The target is an NlpC/P60 domain-containing protein from Sphingomonadales.

Target sequence, possibly one domain of the protein: MTGKELAARARGLVGAPFRLHGRDPHSGLDCVGVLASAIGRPDALPNGYALRMRQMPGVSGVVEALGLHPTCGAILPGDILMLRPSHCQFHLAIAIDAGSVVHAHAGLRKVVLGPLPTEWPIAAHWRLKSQSPDR

Starting nanobody, numbered sequentially along the chain: QVQLQESGGGLVQPGGSLRLSCAASGSSISGATIGWYRQAPGKQREPVAISYGNGNTVYAEPVKGRFTISRDNAQNKVYLQMNSLKPEDTAVYYCWLLAPGPPSSSWGQGTQVTVSS

Modelled complex:
Amino acid sequence: MTGKELAARARGLVGAPFRLHGRDPHSGLDCVGVLASAIGRPDALPNGYALRMRQMPGVSGVVEALGLHPTCGAILPGDILMLRPSHCQFHLAIAIDAGSVVHAHAGLRKVVLGPLPTEWPIAAHWRLKSQSPDR
Amino acid sequence: QVQLQESGGGLVQPGGSLRLSCAASGSSISGATIGWYRQAPGKQREPVAISYGNGNTVYAEPVKGRFTISRDNAQNKVYLQMNSLKPEDTAVYYCWLLAPGPPSSSWGQGTQVTVSS
Repeated sequence: MTGKELAARARGLVGAPFRLHGRDPHSGLDCVGVLASAIGRPDALPNGYALRMRQMPGVSGVVEALGLHPTCGAILPGDILMLRPSHCQFHLAIAIDAGSVVHAHAGLRKVVLGPLPTEWPIAAHWRLKSQSPDR
Repeated sequence: QVQLQESGGGLVQPGGSLRLSCAASGSSISGATIGWYRQAPGKQREPVAISYGNGNTVYAEPVKGRFTISRDNAQNKVYLQMNSLKPEDTAVYYCWLLAPGPPSSSWGQGTQVTVSS
């Protein structure tokens, strides 16, 4: 699956209801649920995975299991961004372009396509591995 | 690249109305995702209303029933009708657009809305 394909799948989730800990597009998704659904692994992420925390969660095993690698620099379609809205909170978004994302929005109570919030620092940036030939 | 210019902001008393306008140039708004966002002093920019290319709209809860997003594809303009204004609606209002072709997003420079007695 390419980054452009992941971005397209994420756009297909726009309008899904927001639900904290939600993993089903029909009953609701949170930001983790959006990623799990778009990448095609709705059960791949732990149910107890909390994003209300002071420290960056230890995610290396999950990132590897999802076929992602850390990256930096320009934001490409399908990149996954861990944003930091506050010192106690992390939030996941899927890039559509350099300035727009799909993410679950608690205030709008829906999965939305909107601008990348520039006031939220990027704590982590991941991209789909281009290939996995030994698998 | 699409350029966006907001207008229609100003000072208004509580209960009043304003209509914000966003003129787009450089591309058609037809099929685009467009939205209004606002930023109050000391706060983060937040969504107000989003109009998707398929005609679906989403409103922030504090503005539902009072604000209406609309577009005029022929004049290449986007509007926000704001009724029953409250002091908490005081903010800079920004127009945002994502082009429907190869994705390309753009911000306007903002227009000030002040609701005060």

All structures and binding effects described here come from computer prediction, not from laboratory measurement.

Problem: What does mutating the binder's valine 58 to aspartate, in CDR2, do?

Solution: The mutant is predicted to bind better and becomes the baseline. Val58 rests against target Leu108, whereas Asp58 forms a salt bridge with target Lys110. The charge pairing probably outweighs both the lost hydrophobic contact and the loss of a hydrogen bond from binder Tyr52 to the backbone of target Leu113.

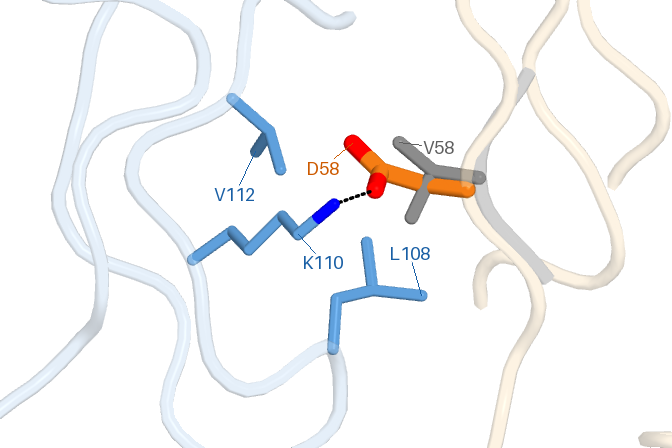
Valine 58 to aspartate near target Leu108, Lys110 and Val112, with the old side chain gray, the new one orange and the target blue. In every panel, a dashed line is a polar contact in that particular model; a bond that most other predictions lack is treated as absent in the text.

Problem: How does the binder fare with threonine 33 to alanine (CDR1), isoleucine 50 to valine and tyrosine 59 to isoleucine (CDR2), and serine 104 to glutamate (CDR3)?

Solution: It is predicted to bind much worse, with no reliable placement on the target. In the baseline, Thr33 lies against target Leu113 and the other three make only glancing contacts. Smaller side chains may loosen the fit, and Glu104 may repel target Asp97, but the causes cannot be separated.

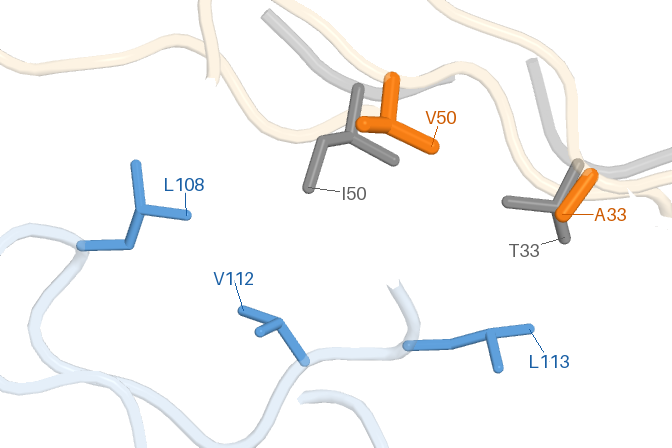
Threonine 33 to alanine and isoleucine 50 to valine, with target Leu108, Val112 and Leu113.

Problem: What follows from tryptophan 96 to phenylalanine and leucine 98 to isoleucine, both in CDR3?

Solution: The pair is predicted to be harmful. Trp96 covers target Ser100, Gly114 and Pro115, while the smaller Phe96 misses Gly114. Ile98 picks up that glycine and keeps leucine's contacts with target Ser100 and Leu113, and binder Ser104 gains a backbone hydrogen bond to target Asp97. Perhaps none of this replaces the broad indole ring, though either mutation could be responsible.

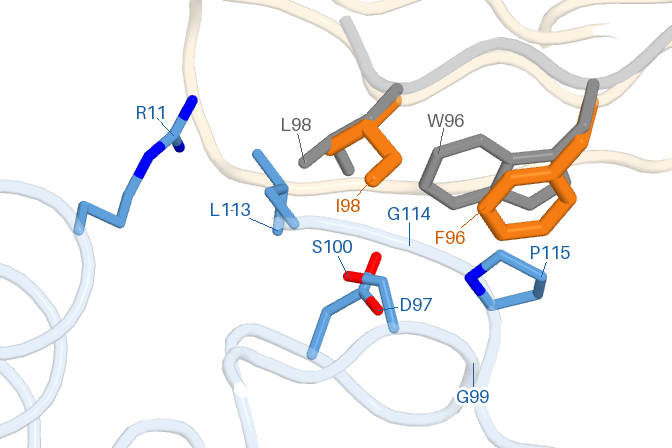
Leucine 98 to isoleucine and tryptophan 96 to phenylalanine, with target Ser100, Leu113, Gly114 and Pro115.

Problem: What about aspartate 58 to phenylalanine, with proline 103 to lysine in CDR3?

Solution: This variant is predicted to bind far worse, and its position is uncertain. Phenylalanine cannot form the salt bridge to target Lys110, and lysine replaces a rigid proline that leans on target Ile96. Either loss could matter.

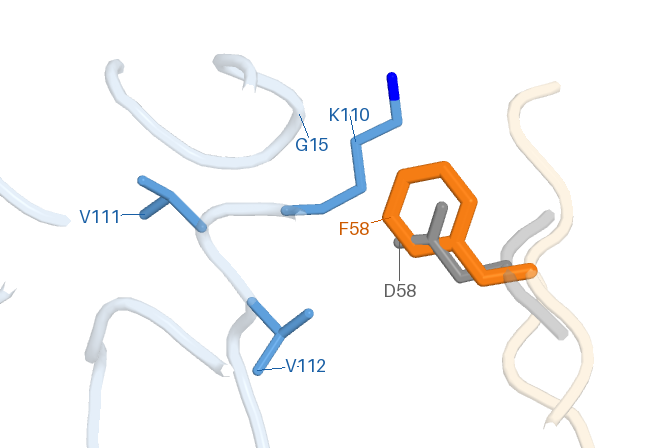
Aspartate 58 to phenylalanine, with target Lys110, Val111 and Val112.

Problem: How does leucine 98 to glutamate fare alone?

Solution: It is predicted to be harmless but no improvement, so the baseline stays. Glu98 keeps the contact with target Leu113, drops Ser100 and forms a salt bridge with target Arg11. It also sits close to the negative target Asp97, which loses its hydrogen bonds to binder Ser105 while gaining contacts with binder Pro103 and Ser104. Attraction and repulsion may roughly cancel.

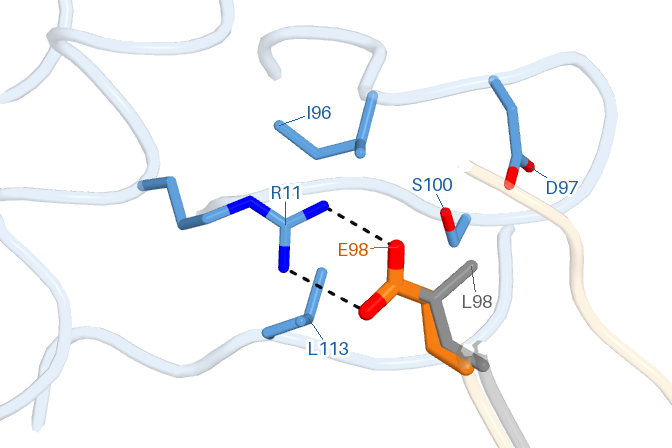
Leucine 98 to glutamate, with target Arg11, Asp97, Ser100 and Leu113.

Problem: What is the effect of tyrosine 59 to phenylalanine with serine 104 to threonine?

Solution: Together they are predicted to be helpful, and both enter the baseline. One removes a hydroxyl and the other adds a methyl group. Before and after, binder position 59 only grazes target Leu108 and position 104 only grazes target Asp97, so the contacts do not explain the gain.

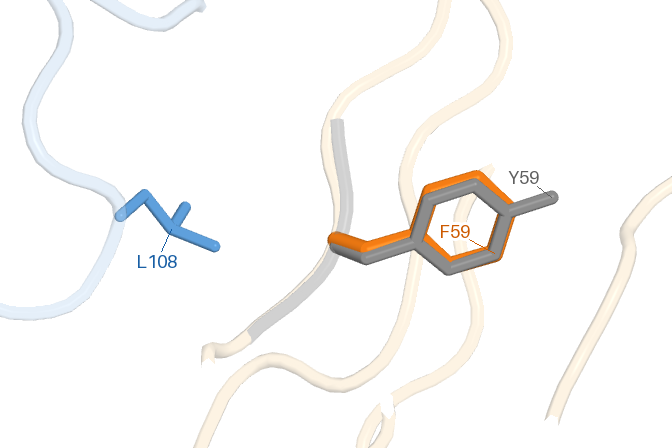
Tyrosine 59 to phenylalanine beside target Leu108.

Problem: What happens in CDR2 with tyrosine 52 to tryptophan and phenylalanine 59 to methionine?

Solution: The design is predicted to bind much worse, and no dependable complex emerges. Tyr52 sits against target Val14 and Leu113, where tryptophan may fit poorly. Phe59 has little target contact to lose, but its replacement cannot be cleared of blame.

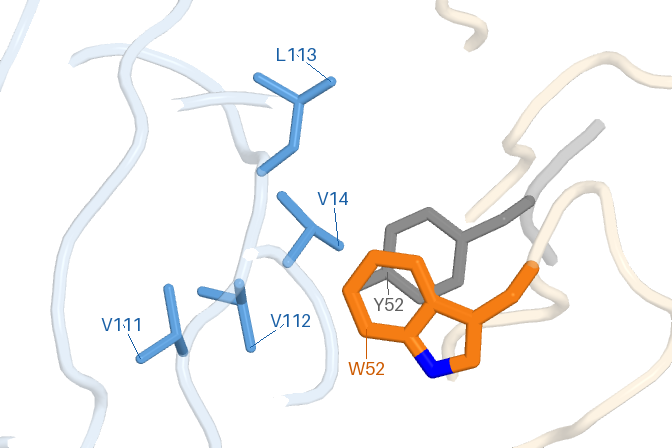
Tyrosine 52 to tryptophan, with target Val14 and Leu113.

Problem: What results from isoleucine 50 to phenylalanine, tyrosine 52 to phenylalanine, and, in CDR3, proline 100 to aspartate and proline 103 to glycine?

Solution: The combination is predicted to be very harmful, leaving the binding mode unresolved. It alters the side chains that meet target Val112 (Ile50), Val14 and Leu113 (Tyr52), and Ile96 (Pro103), while Pro100 only brushes target Arg11. Removing two prolines may also slacken CDR3.

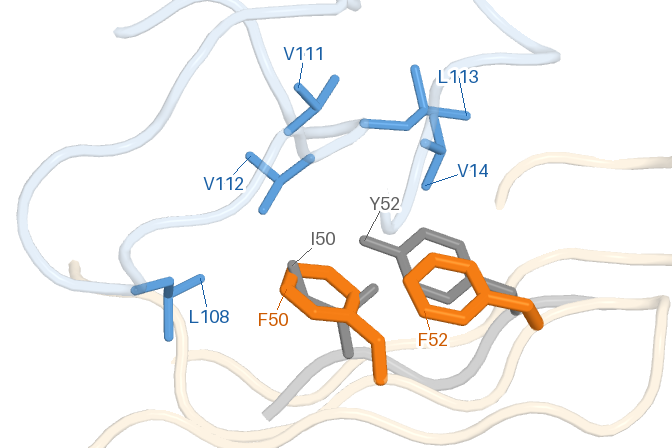
Tyrosine 52 and isoleucine 50, each to phenylalanine, with target Val14, Leu108, Val112 and Leu113.

Problem: What does isoleucine 50 to valine do by itself?

Solution: The mutant is predicted to bind worse. In this baseline Ile50 rests on target Val112, but Val50, one carbon smaller, loses that contact and only skims target Leu113. The hydrophobic patch seems to need isoleucine's reach.

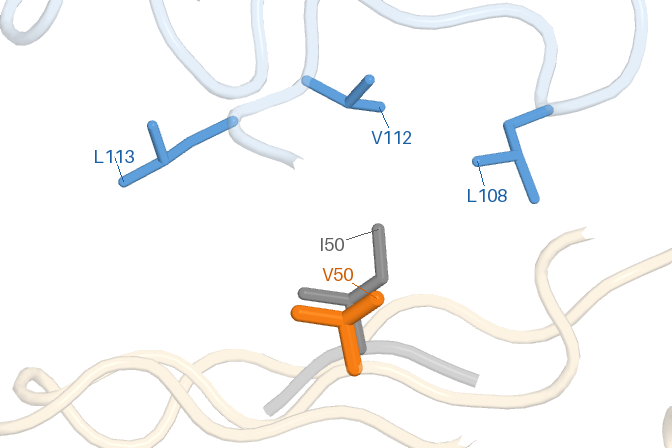
Isoleucine 50 to valine, with target Leu108, Val112 and Leu113.

Problem: How do tyrosine 52 to leucine and proline 100 to leucine work together?

Solution: They are predicted to be very harmful, and the binder cannot be placed with confidence. Leucine lacks the ring and hydroxyl that Tyr52 presents to target Val14 and Leu113. That is a plausible cause, although replacing Pro100, at the fringe near target Arg11, could reshape CDR3.

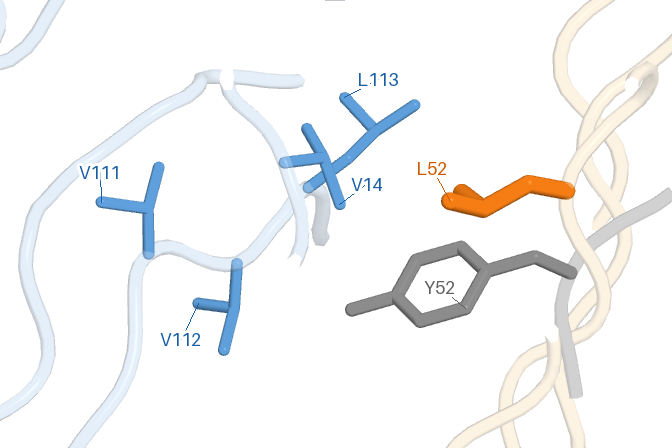
Tyrosine 52 to leucine, with target Val14 and Leu113.

Problem: What comes of leucine 98 to proline?

Solution: This mutant is predicted to bind far worse. Pro98 retains only faint contact with target Ser100 and Leu113. Binder Trp96 now reaches Leu113, and binder Pro103 shifts from target Ile96 to Ala98 and Gly99. Backbone hydrogen bonds from binder Arg45 to target Glu119 and from binder Ser105 to target Asp97 disappear. Proline's constrained backbone probably distorts the loop.

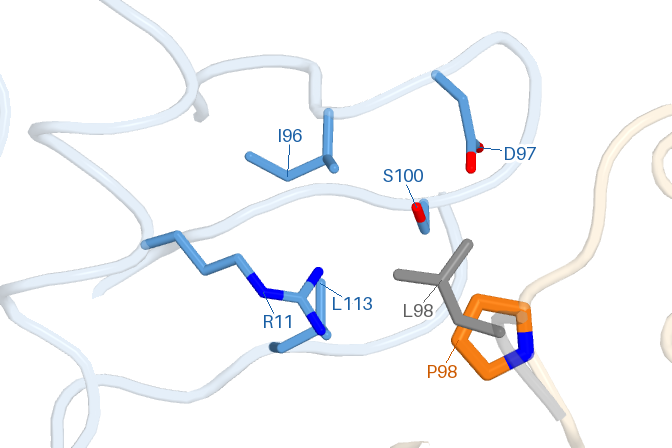
Leucine 98 to proline, with target Ile96, Asp97, Ser100 and Leu113.

Problem: What about leucine 98 to phenylalanine with serine 105 to threonine, also in CDR3?

Solution: The pair is predicted to be neutral and is not kept. Phe98 adds target Arg11 and Ile96 to leucine's contacts, but Thr105 loses serine's hydrogen bonds to target Asp97. Binder Trp96 gains target Leu113, and binder Pro103 moves from target Ile96 to Asp97. Wider packing may offset the lost polar contacts.

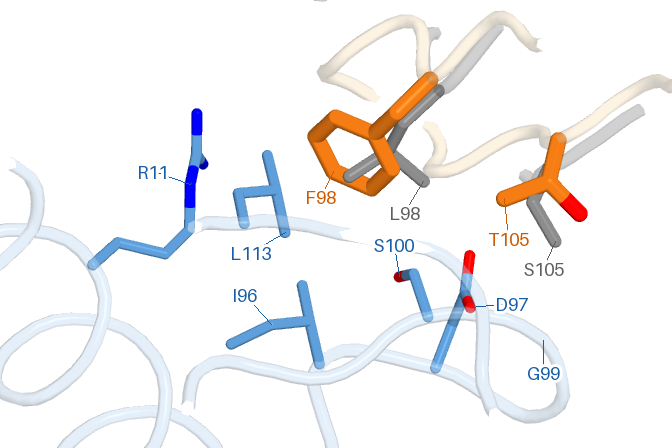
Leucine 98 to phenylalanine and serine 105 to threonine, with target Arg11, Ile96, Asp97 and Ser100.

Problem: What changes with aspartate 58 to glutamate and proline 103 to glutamate?

Solution: The variant is predicted to bind about as well as the baseline, which stays. Glu58 preserves the salt bridge to target Lys110, and Glu103 trades contact with target Ile96 for a salt bridge to target Arg11. Binder Tyr52 regains its hydrogen bond to the target Leu113 backbone, while binder Ser105 loses its side-chain bond to target Asp97. These exchanges appear to balance.

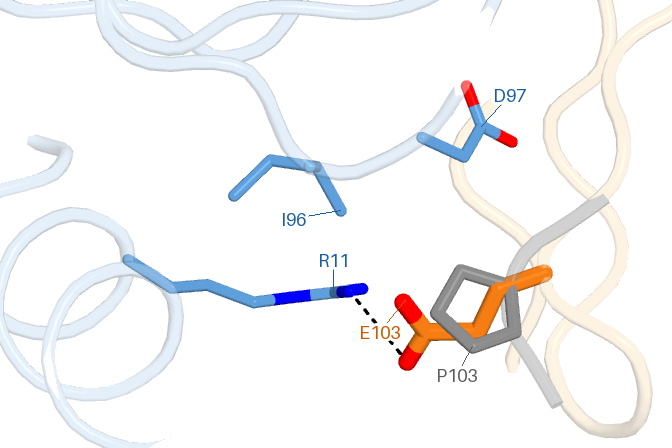
Proline 103 to glutamate, with target Arg11, Ile96 and Asp97.

Problem: What does tyrosine 52 to phenylalanine do alone?

Solution: It is predicted to be very harmful, and no trustworthy complex results. Phenylalanine keeps the ring that meets target Val14 and Leu113, so the missing hydroxyl is the likely cause. Tyr52 hydrogen-bonds to the Leu113 backbone in several designs, though not in this baseline, which leaves the mechanism uncertain.

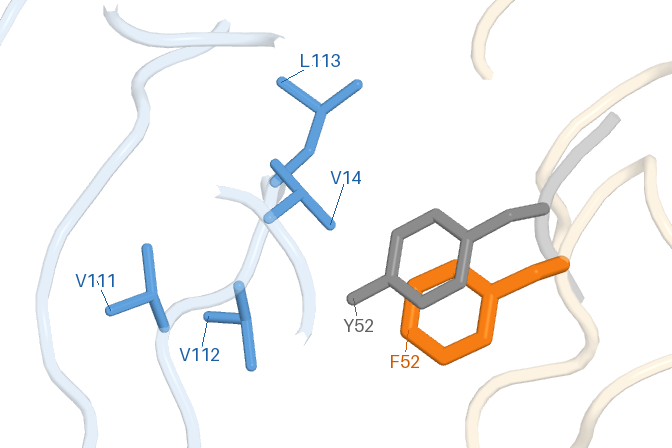
Tyrosine 52 to phenylalanine, with target Val14, Val111, Val112 and Leu113.

Problem: What if tyrosine 52 to phenylalanine comes with tryptophan 96 to proline?

Solution: Again the design is predicted to bind much worse, without a settled position. Proline removes the large ring lying over target Ser100, Gly114 and Pro115. Since Phe52 alone produces a drop of this kind, the trial says little about position 96.

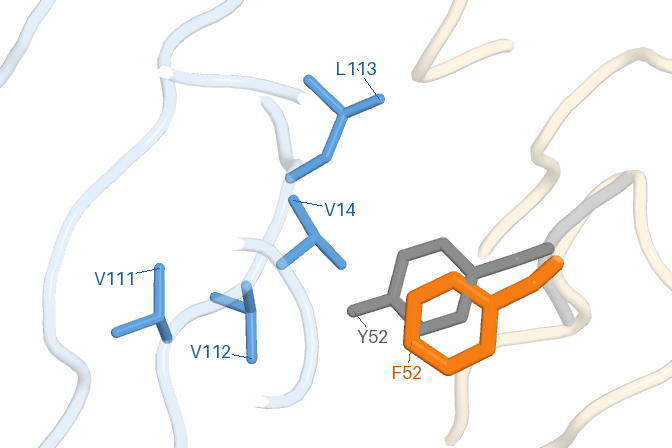
Tyrosine 52 to phenylalanine, laid onto the baseline pose, with target Val14 and Leu113.

Problem: How does the binder respond to aspartate 58 to glycine, tryptophan 96 to phenylalanine, leucine 98 to tyrosine and proline 103 to arginine?

Solution: It is predicted to bind far worse, and its placement is unreliable. The mutations remove the partner of target Lys110, shrink the ring over target Gly114 and Pro115, add bulk near target Ser100 and put a positive charge near target Arg11. Any of these could contribute.

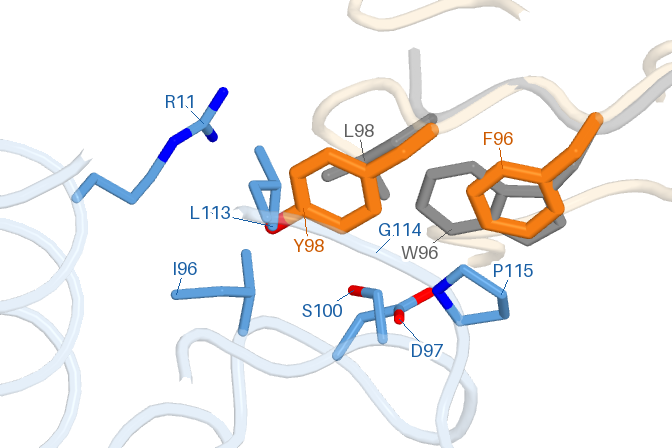
Leucine 98 to tyrosine and tryptophan 96 to phenylalanine, laid onto the baseline pose, with target Ser100, Leu113, Gly114 and Pro115.

Problem: What is the effect of tryptophan 96 to isoleucine alone?

Solution: The mutation is predicted to be very harmful, with no convincing complex. Isoleucine is hydrophobic but compact and branched, and probably cannot cover target Ser100, Gly114 and Pro115 as a flat indole does. Ring area may also explain the earlier decline with phenylalanine here.

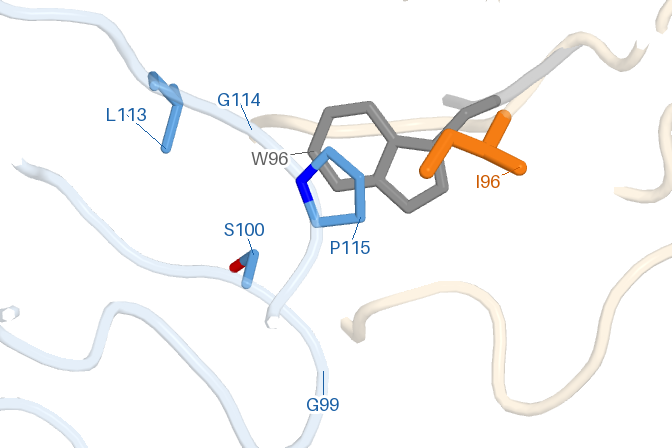
Tryptophan 96 to isoleucine, laid onto the baseline pose, with target Ser100, Gly114 and Pro115.

Problem: What results from glycine 31 to threonine (CDR1), glycine 53 to proline (CDR2), and leucine 98 to lysine and glycine 101 to asparagine (CDR3)?

Solution: The design is predicted to bind better, and all four join the baseline. Lys98 gives up target Leu113, keeps Ser100 and forms a salt bridge with target Asp97. The other three make no lasting target contact before or after, though replacing glycines may stiffen the loops. Binder Tyr52 recovers its hydrogen bond to the target Leu113 backbone, and binder Glu61 gains a backbone bond with target Gly107. The backbone bonds from binder Arg45 and Ser105 are lost, as is binder Pro103's contact with target Ile96. No single mutation can take the credit.

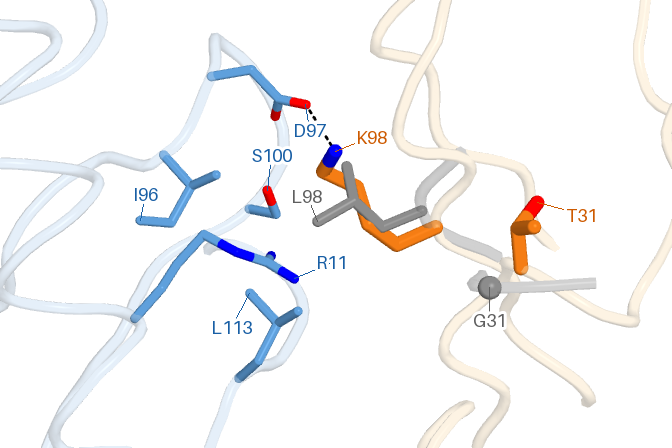
Leucine 98 to lysine and glycine 31 to threonine, with target Asp97, Ser100 and Leu113.

This last baseline is the best design overall and is predicted to bind far better than the start, with moderate confidence in its interface. It carries Thr31, Pro53, Asp58, Phe59, Lys98, Asn101 and Thr104.

Final sequence: QVQLQESGGGLVQPGGSLRLSCAASGSSISTATIGWYRQAPGKQREPVAISYPNGNTDFAEPVKGRFTISRDNAQNKVYLQMNSLKPEDTAVYYCWLKAPNPPTSSWGQGTQVTVSS

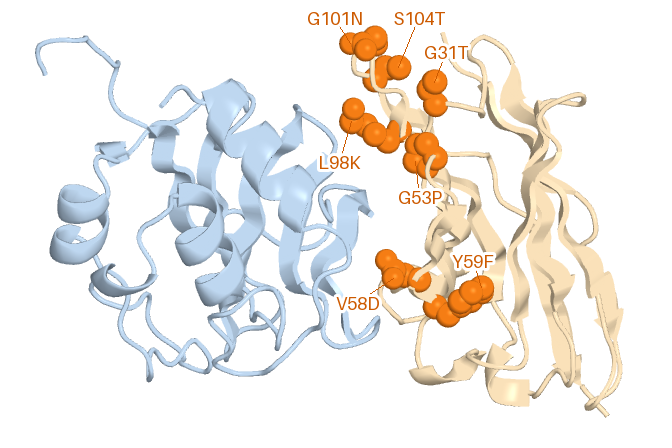
The final complex, with the target pale blue, the binder pale orange and the side chains that differ from the start as orange spheres.

The predictions favor a binder that covers the target's stretch from Leu108 to Pro115 and pairs with the charges around it. The clearest preferences are tyrosine at binder position 52, hydroxyl included, against target Val14 and Leu113; tryptophan at 96 over target Ser100, Gly114 and Pro115; isoleucine at 50 against target Leu108 and Val112; and an acidic side chain at 58 for target Lys110. Binder position 98 is more tolerant, with lysine facing target Asp97 in the best design.

Binder Thr33 adds contact with target Leu113. The framework also contributes, although no trial mutates it: binder Tyr37 and Trp107 meet target Pro115, Pro47 meets target His105 and Leu108, Gln44 meets target Glu119 and Trp120, and Glu61 forms a salt bridge with target Arg109.

The predictions argue against replacing binder Tyr52, shrinking Trp96 or Ile50, putting proline at 98 and, less directly, removing the negative charge at 58. Salt bridges to target Arg11 bring no net predicted gain in the forms tried.